# Side-chain substitutions in a nanobody designed against a plasmid stabilization system protein

The target is a bacterial plasmid stabilization system protein: MKSIIIHEDAEAELWHAVDFYEDKVPGLGLDFEKSIRIALSSVQEAPKRWPKSKNGARRLLLDRFPFAIFYIEYTDFIWVIAFAHTSRKPFYWKKRIF

The starting nanobody, numbered sequentially like the target, is: QVQLQESGGGLVQPGGSLRLSCAASGDLSNIRAKGWYRQSPGKQRELVATIVKGGNLLHVYSVKGRFTISRENAKNAWYLQMNSLKPEDTGVYYCHAEDVDEEQSWGQGTQVTVSS

In silico complex, binder last:
């Protein structure tokens, strides 16, 4: 399976979301992190399963949390470019890939 | 088609430094990743560092803080600065390019040996 490499700004988004949910309910941040890990494993198993946008990034929407994972598949790895709250401006992460 | 040639490998003591260079020729207009892989004895070839869309520099965890990838677009070249070298960094280092059609180009490889 292809390795996962996470954009610096996406990593920050992940940490902030984990902290946010943990502050809401003890253990919820861990549940969020687990949901992300499961979703990333699904991407590794089937990288082409989720639809590709005009910008080349694919989008996976989480089931339990209002977050999407944006990623680009390369031949030997998967580059995660955003962990995006669904209320954020569409394509706010676009400059990360231009 | 892109042709790649590495240089700068060699023998170095632990803690030492090397700088690898990759010279590219041909049409690079459709290249979406330019980077470095390595193959240690008895292991599969693995990514070390790459420059991807938007000029983003990606380094694998094992080399973060010690290796730095860079490029010179005017010379069609990219480099791997390797500092604080360890014996486990020993291997053959390959420069690599991938185009938008997922076609890969590889150099011939340059040996890096870290030994006391």
């Amino acid at each position: 399976m292809k390795s996962i490499i996470i954009h610096e700004d996406a990593e920050a988004e992940l940490w902030h979301a984990v902290d946010f949910y943990e502050d809401k309910v003890p253990g919820l941040g861990l549940d969020f992190e687990k949901s992300i890990r499961i979703a990333l494993s699904s991407v590794q198993e089937a990288p082409k399963r989720w639809p590709k946008s005009k910008n080349g990034a694919r989008r996976l929407l989480l089931d339990r949390f209002p977050f999407a994972i944006f990623y680009i598949e390369y031949t030997d790895f998967i580059w995660v470019i955003a962990f995006a709250h669904t209320s954020r401006k569409p394509f706010y992460w676009k400059k990360r890939i231009f | 088609q892109v042709q790649l040639q590495e240089s700068g490998g060699g023998l170095v003591q632990p803690g030492g430094s090397l700088r690898l260079s990759c010279a590219a020729s041909g049409d690079l207009s459709n290249i979406r990743a330019k980077g470095w892989y390595r193959q240690s004895p008895g292991k599969q070839r693995e990514l070390v560092a790459t420059i991807v869309k938007g000029g983003n520099l990606l380094h694998v965890y094992s080399v973060k803080g010690r290796f730095t990838i860079s490029r010179e677009n005017a010379k069609n070249a990219w480099y791997l600065q390797m500092n604080s070298l360890k014996p486990e960094d020993t291997g053959v280092y390959y420069c690599h390019a991938e185009d938008v059609d997922e076609e890969q180009s590889w150099g011939q490889g340059t040996q890096v040996t870290v030994s006391s």

All structures and binding outcomes described here are computed predictions rather than measurements.

## CDR3 and the target's T75–D76 loop

The first trial makes the CDR3 substitution Q104W in the starting design, which is the template until a variant surpasses it. Following this change, the binder is predicted to bind far more weakly. The glutamine rests against target T75 and hydrogen-bonds to target D76, whereas the tryptophan variant cannot be placed reliably. A bulky ring probably suits this polar loop poorly.

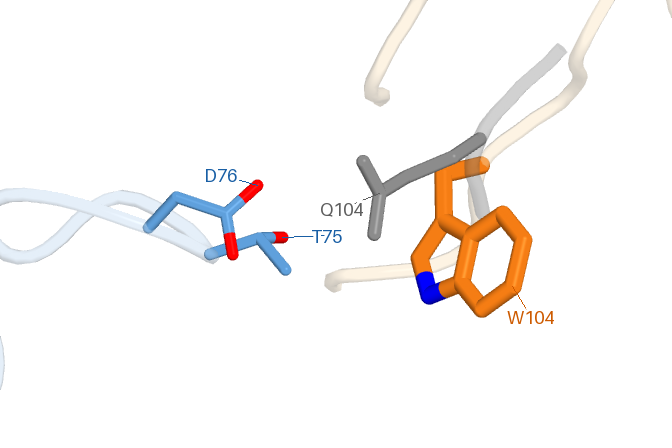
Q104W beside target T75 and D76, with the old side chain in gray, the new one in orange and target residues in blue. The close-ups each come from a single predicted structure, whose polar contacts are dashed; some don't hold up in repeat predictions, and the text doesn't count them.

The Q104R variant is compared with the same template, and its predicted binding is judged about equivalent. Arginine stays against target T75 and forms a salt bridge with D76, while binder E98 loses its packing on T75. A flexible polar side chain seems acceptable here, but the substitution is not adopted in this trial.

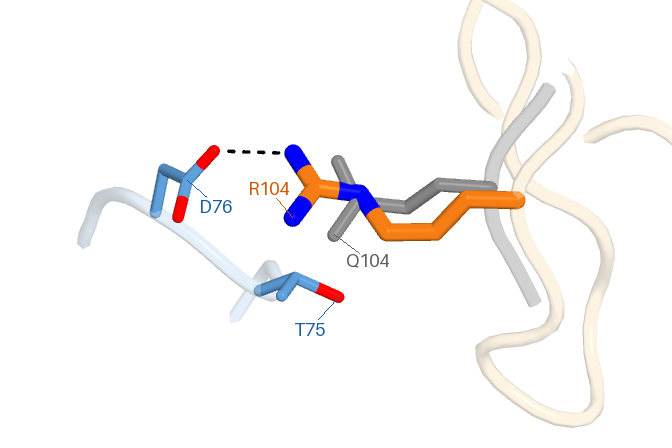
Q104R with target T75 and D76.

## CDR2, the target's strands and its C-terminus

For L58K, in CDR2, predicted binding is far worse than that of the template. The leucine lies on a hydrophobic patch formed by the target's strand residues I5, F77 and W79, and the lysine variant has no dependable bound structure. The likely cost is that of bringing a charged amine onto a surface that offers little to replace the water around it.

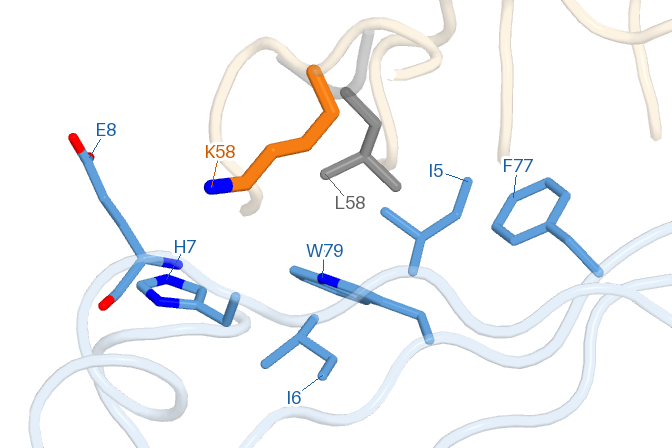
L58K laid onto the template's pose, with target residues including I5, F77 and W79.

Introduced together, G54N in CDR2 and E102N in CDR3 greatly loosen modelled binding. The glycine only grazes target I97 and F98, whereas asparagine packs against both and hydrogen-bonds to the target backbone at K95 and F98. Binder N102 removes a negative charge from beside target E73, and binder E98 gains contact with target Y74. These changes look favorable, but the backbone of binder K53 loses its hydrogen bond to Y74. CDR2 may be distorted, although the two substitutions cannot be separated.

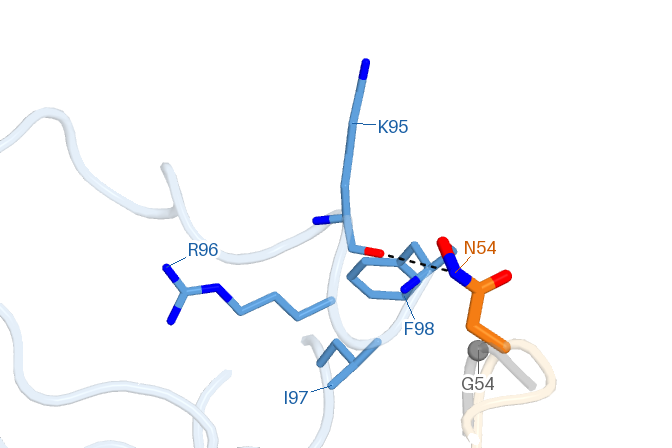
G54N with target K95, R96, I97 and F98.

## The loops around target Y74 and T75

With R32S in CDR1, the binder appears to match the template in predicted affinity, and the template is kept. Arginine hydrogen-bonds to the backbone of target E73 and lies against Y74, while the short serine merely brushes that ring. Binder E98 gains packing on Y74, which may offset the loss.

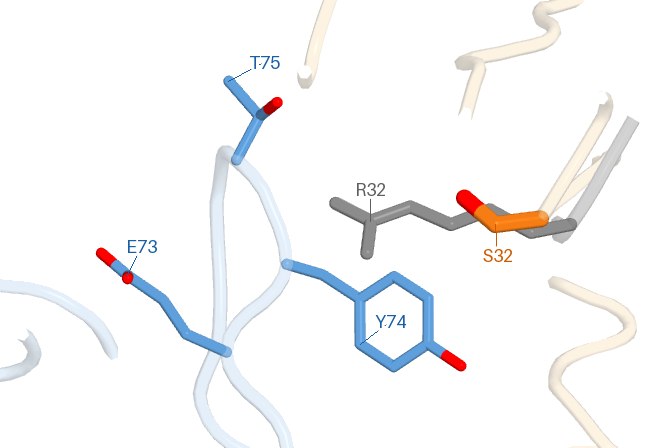
R32S with target E73, Y74 and T75.

Following E98L, in CDR3, the nanobody is expected to bind much more weakly. The glutamate packs against target T75 and hydrogen-bonds to both its side chain and its backbone. A leucine side chain can make neither bond, which plausibly explains why the variant finds no convincing position on the target.

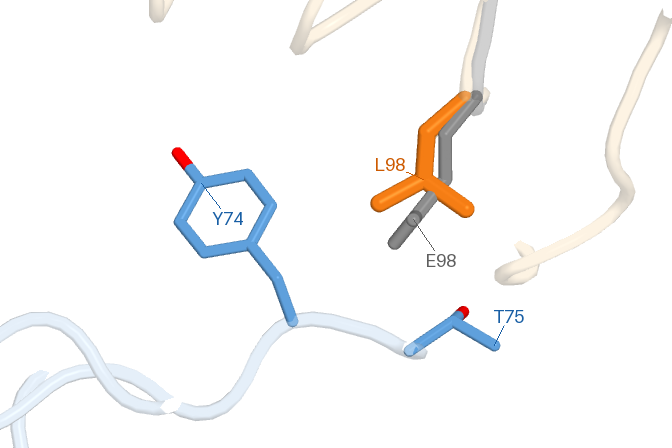
E98L superimposed on the template's pose, near target Y74 and T75.

The variant combining R32T and E98H is assessed next, and its computed binding is judged far worse. It replaces the side chains that hydrogen-bond to target E73 and T75, and no reliable complex emerges. The earlier single substitutions cast more suspicion on position 98, but neither threonine nor histidine is tested alone.

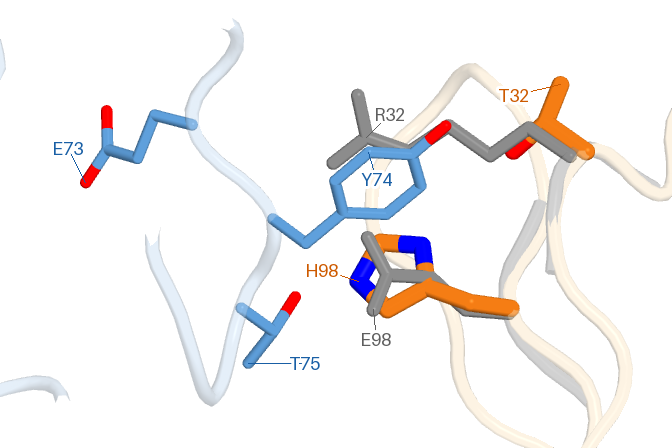
R32T and E98H laid onto the template's pose, with target E73, Y74 and T75.

For G54L, made alone in CDR2, the prediction is much poorer binding than the template's. Glycine makes only glancing contact with target I97 and F98, yet the leucine variant has no trustworthy placement. Since both variants that replace this glycine fare badly, the loop may need either its backbone freedom or the space it leaves beside the target's C-terminus.

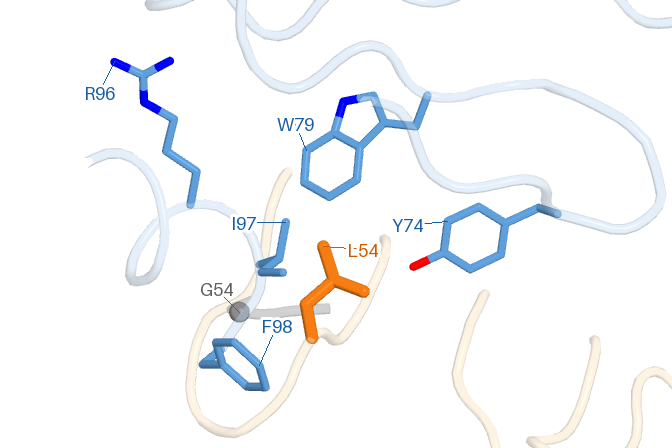
G54L with target Y74, W79, R96, I97 and F98.

Engineered into the template, A33Y in CDR1 and Q104R in CDR3 are predicted to tighten binding. Alanine touches only target Y74, whereas tyrosine reaches both Y74 and F77. Binder R104 exchanges glutamine's hydrogen bond to target D76 for a salt bridge. Elsewhere, binder E98 loses its bond to the backbone of target T75, and binder E102 no longer sits near the like charge of target E73. Because Q104R alone is neutral, the gain probably depends on the wider aromatic packing of Y33. Both substitutions enter the template.

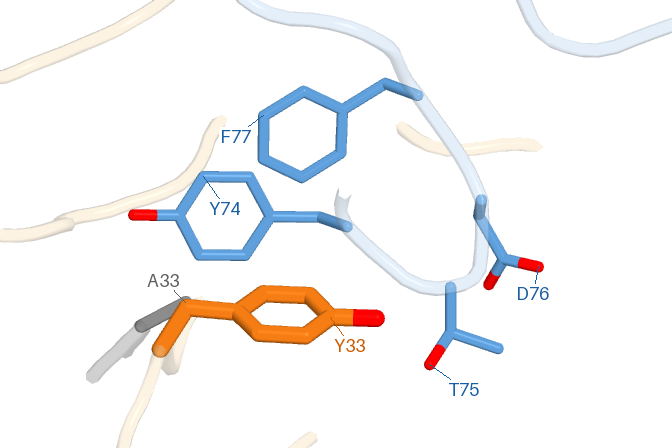
A33Y with target Y74, T75, D76 and F77.

With E98R in place, the binder is predicted to fall far short of this new template. The glutamate still hydrogen-bonds to target T75, while the arginine variant yields no credible complex. Leucine, histidine and arginine all lack the carboxylate, so a strong hydrogen-bond acceptor of this reach may be what the position requires.

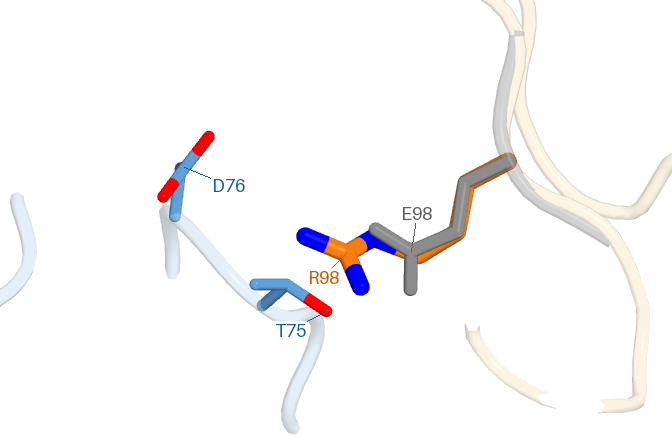
E98R superimposed on the template's pose, near target T75 and D76.

## CDR1 and CDR2 at the aromatic patch and its margins

Following the CDR2 substitutions K53R and L57K, the binder is predicted to bind more strongly, and both are carried forward. In the outgoing template, binder K53 hydrogen-bonds to the backbone of target N55. Arginine makes no lasting contact with the target, and neither does the old or new residue at position 57. The contacts therefore do not explain the gain, and neither substitution can be credited alone.

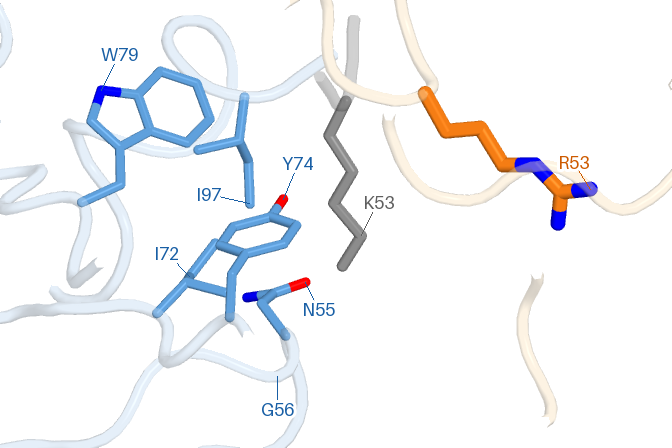
K53R with target residues including N55, Y74, W79 and I97.

The variant carrying R32I and V52M is compared with the updated template, and its modelled binding is judged about the same. Isoleucine gives up the bond to the backbone of target E73 and scarcely reaches Y74. Binder V52 packs against target Y74, F77 and W79, of which methionine keeps Y74 and W79. Meanwhile binder N56 gains hydrogen bonds to target H7 and the F98 backbone, and packs against F98. Gains and losses may cancel, and the template is unchanged.

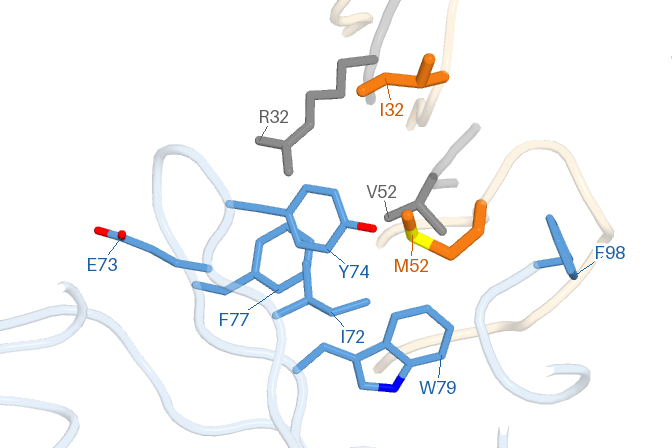
V52M and R32I with target residues including E73, Y74, F77 and W79.

For V52W, expected binding is far weaker than that of the template. Tryptophan retains valine's contacts with target Y74, F77 and W79 and adds a hydrogen bond to Y74. However, binder Y33 and T50 both lose their packing on F77, and binder R32 loses its bond to target E73. The large ring seems to displace its neighbors, a cost that new contacts from binder N56 and R104 apparently do not repay.

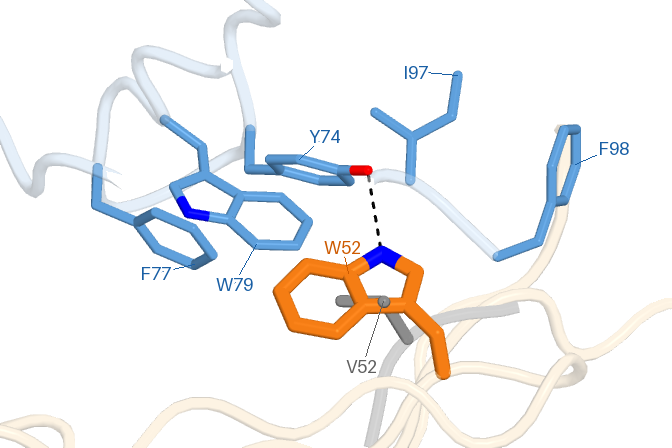
V52W, with the old binder laid onto the new pose, beside target Y74, F77, W79, I97 and F98.

Built into CDR1, K34L strengthens predicted binding and becomes part of the template. Neither lysine nor leucine is in sustained contact with the target, so the interface offers no direct explanation. A hydrophobic residue here might support the nanobody's own fold and steady the adjacent Y33, but this is conjecture.

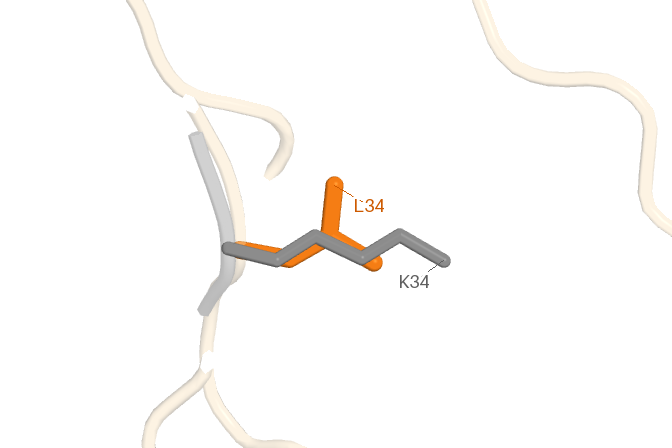
K34L, with no target residue near enough to be drawn.

With R32V in place, the binder is predicted to underperform the template. Valine preserves the packing against target Y74, but its side chain cannot hydrogen-bond to the E73 backbone. That loss is at most a partial explanation, since the serine and isoleucine variants also lack the bond and roughly match their templates. Its value may depend on the surrounding sequence or on compensating contacts.

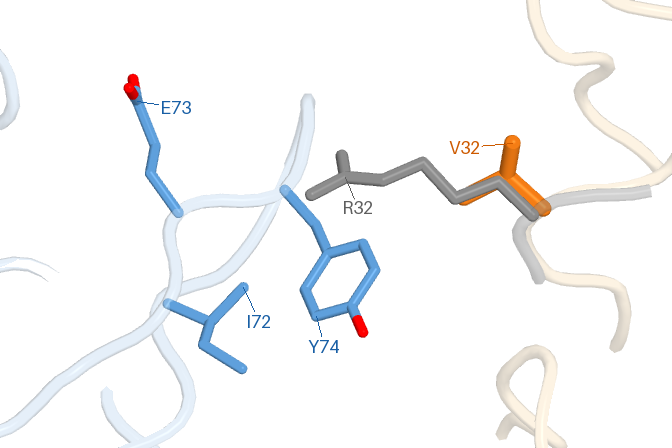
R32V with target I72, E73 and Y74.

Following L58W, computed binding is much weaker. Tryptophan keeps leucine's contacts with target I5 and W79 but not F77, and binder V52 and N56 both lose their packing on W79, although N56 gains contacts with target H7 and F98. Taken with L58K, this suggests that the patch selects for size and shape as well as hydrophobicity.

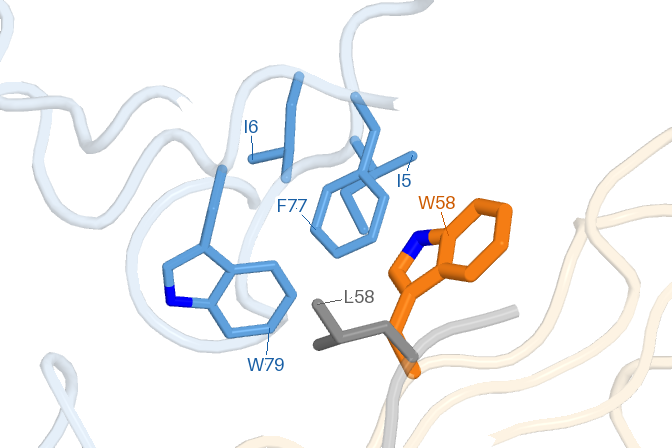
L58W with target I5, I6, F77 and W79.

The variant pairing R32F with R53M is set against the template, and its predicted binding is judged far worse. Phenylalanine lies against target Y74 without arginine's bond to the E73 backbone. Methionine packs against target I97, which binder R53 only skims, and binder R104 gains contact with target T75. The added packing may not make up for the lost bond and two positive charges near an acidic stretch of the target, but each substitution's share is unknown.

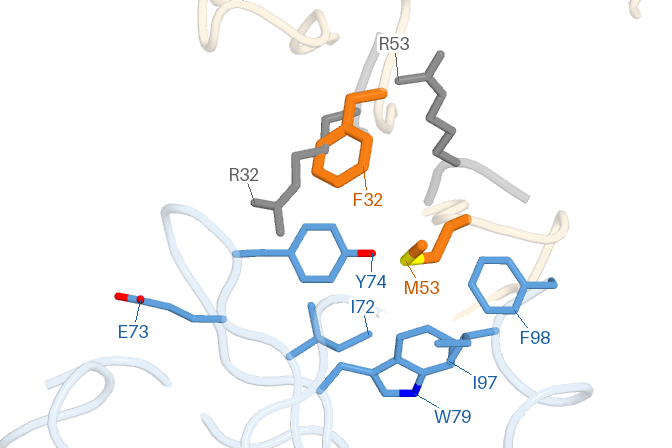
R32F and R53M with target residues including E73, Y74 and I97.

For R32K combined with R104N, modelled binding is worse than that of the template. Lysine keeps the positive charge and the contact with target Y74, but not the bond to the E73 backbone. The shorter, neutral asparagine loses the salt bridge to target D76 and makes no persistent contact in its place. Either loss could contribute, and neither substitution is retained.

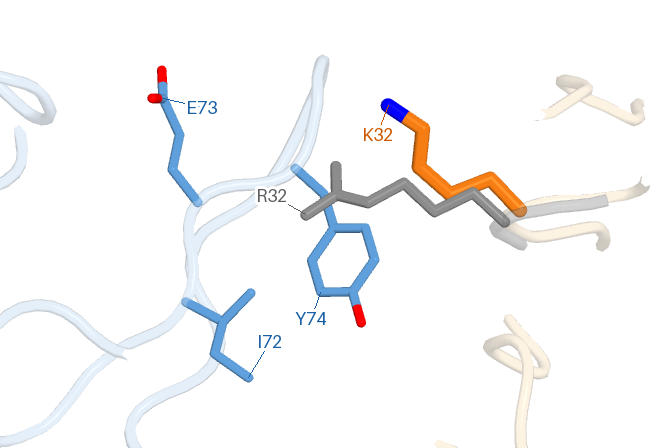
R32K with target I72, E73 and Y74.

## The interface as a whole

The best design carries A33Y, K34L, K53R, L57K and Q104R, and is predicted to bind far better than the starting nanobody, with a confidently modelled interface. Its sequence is: QVQLQESGGGLVQPGGSLRLSCAASGDLSNIRYLGWYRQSPGKQRELVATIVRGGNKLHVYSVKGRFTISRENAKNAWYLQMNSLKPEDTGVYYCHAEDVDEERSWGQGTQVTVSS

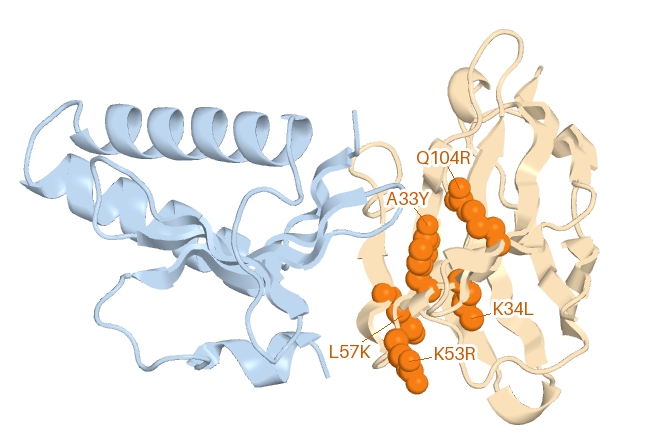
The final complex, with the target in pale blue, the binder in pale orange and side chains that differ from the start as orange spheres.

The predictions favor a binder that covers the target's Y74, F77, W79 and I5 with closely fitting side chains: tyrosine at binder position 33, a modest hydrophobic residue such as valine at 52, and leucine at 58. Binder L47 and T50 add packing on target F77, while binder N56 touches target W79 and hydrogen-bonds to the R96 backbone, although these three binder positions are never varied.

Along the target's E73–D76 segment, the predictions favor polar partners. Binder position 98 does best with glutamate, which bonds to T75, and position 104 with arginine or glutamine, which engages D76. Arginine at binder position 32 reaches the E73 backbone and is replaceable in some backgrounds, but no variant replacing it improves on its template. In the binder framework, Y37 hydrogen-bonds to target D76 and K64 forms a salt bridge with target E11, both untested. Away from direct contact, binder L34 and the pair R53 and K57 are favored for reasons that remain unclear.

The predictions argue against tryptophan at binder positions 52, 58 and 104, lysine on the hydrophobic patch at 58, and replacing either G54 or E98. A larger side chain appears useful when it extends the existing packing, as Y33 does, and costly when it takes its neighbors off the target's aromatic rings.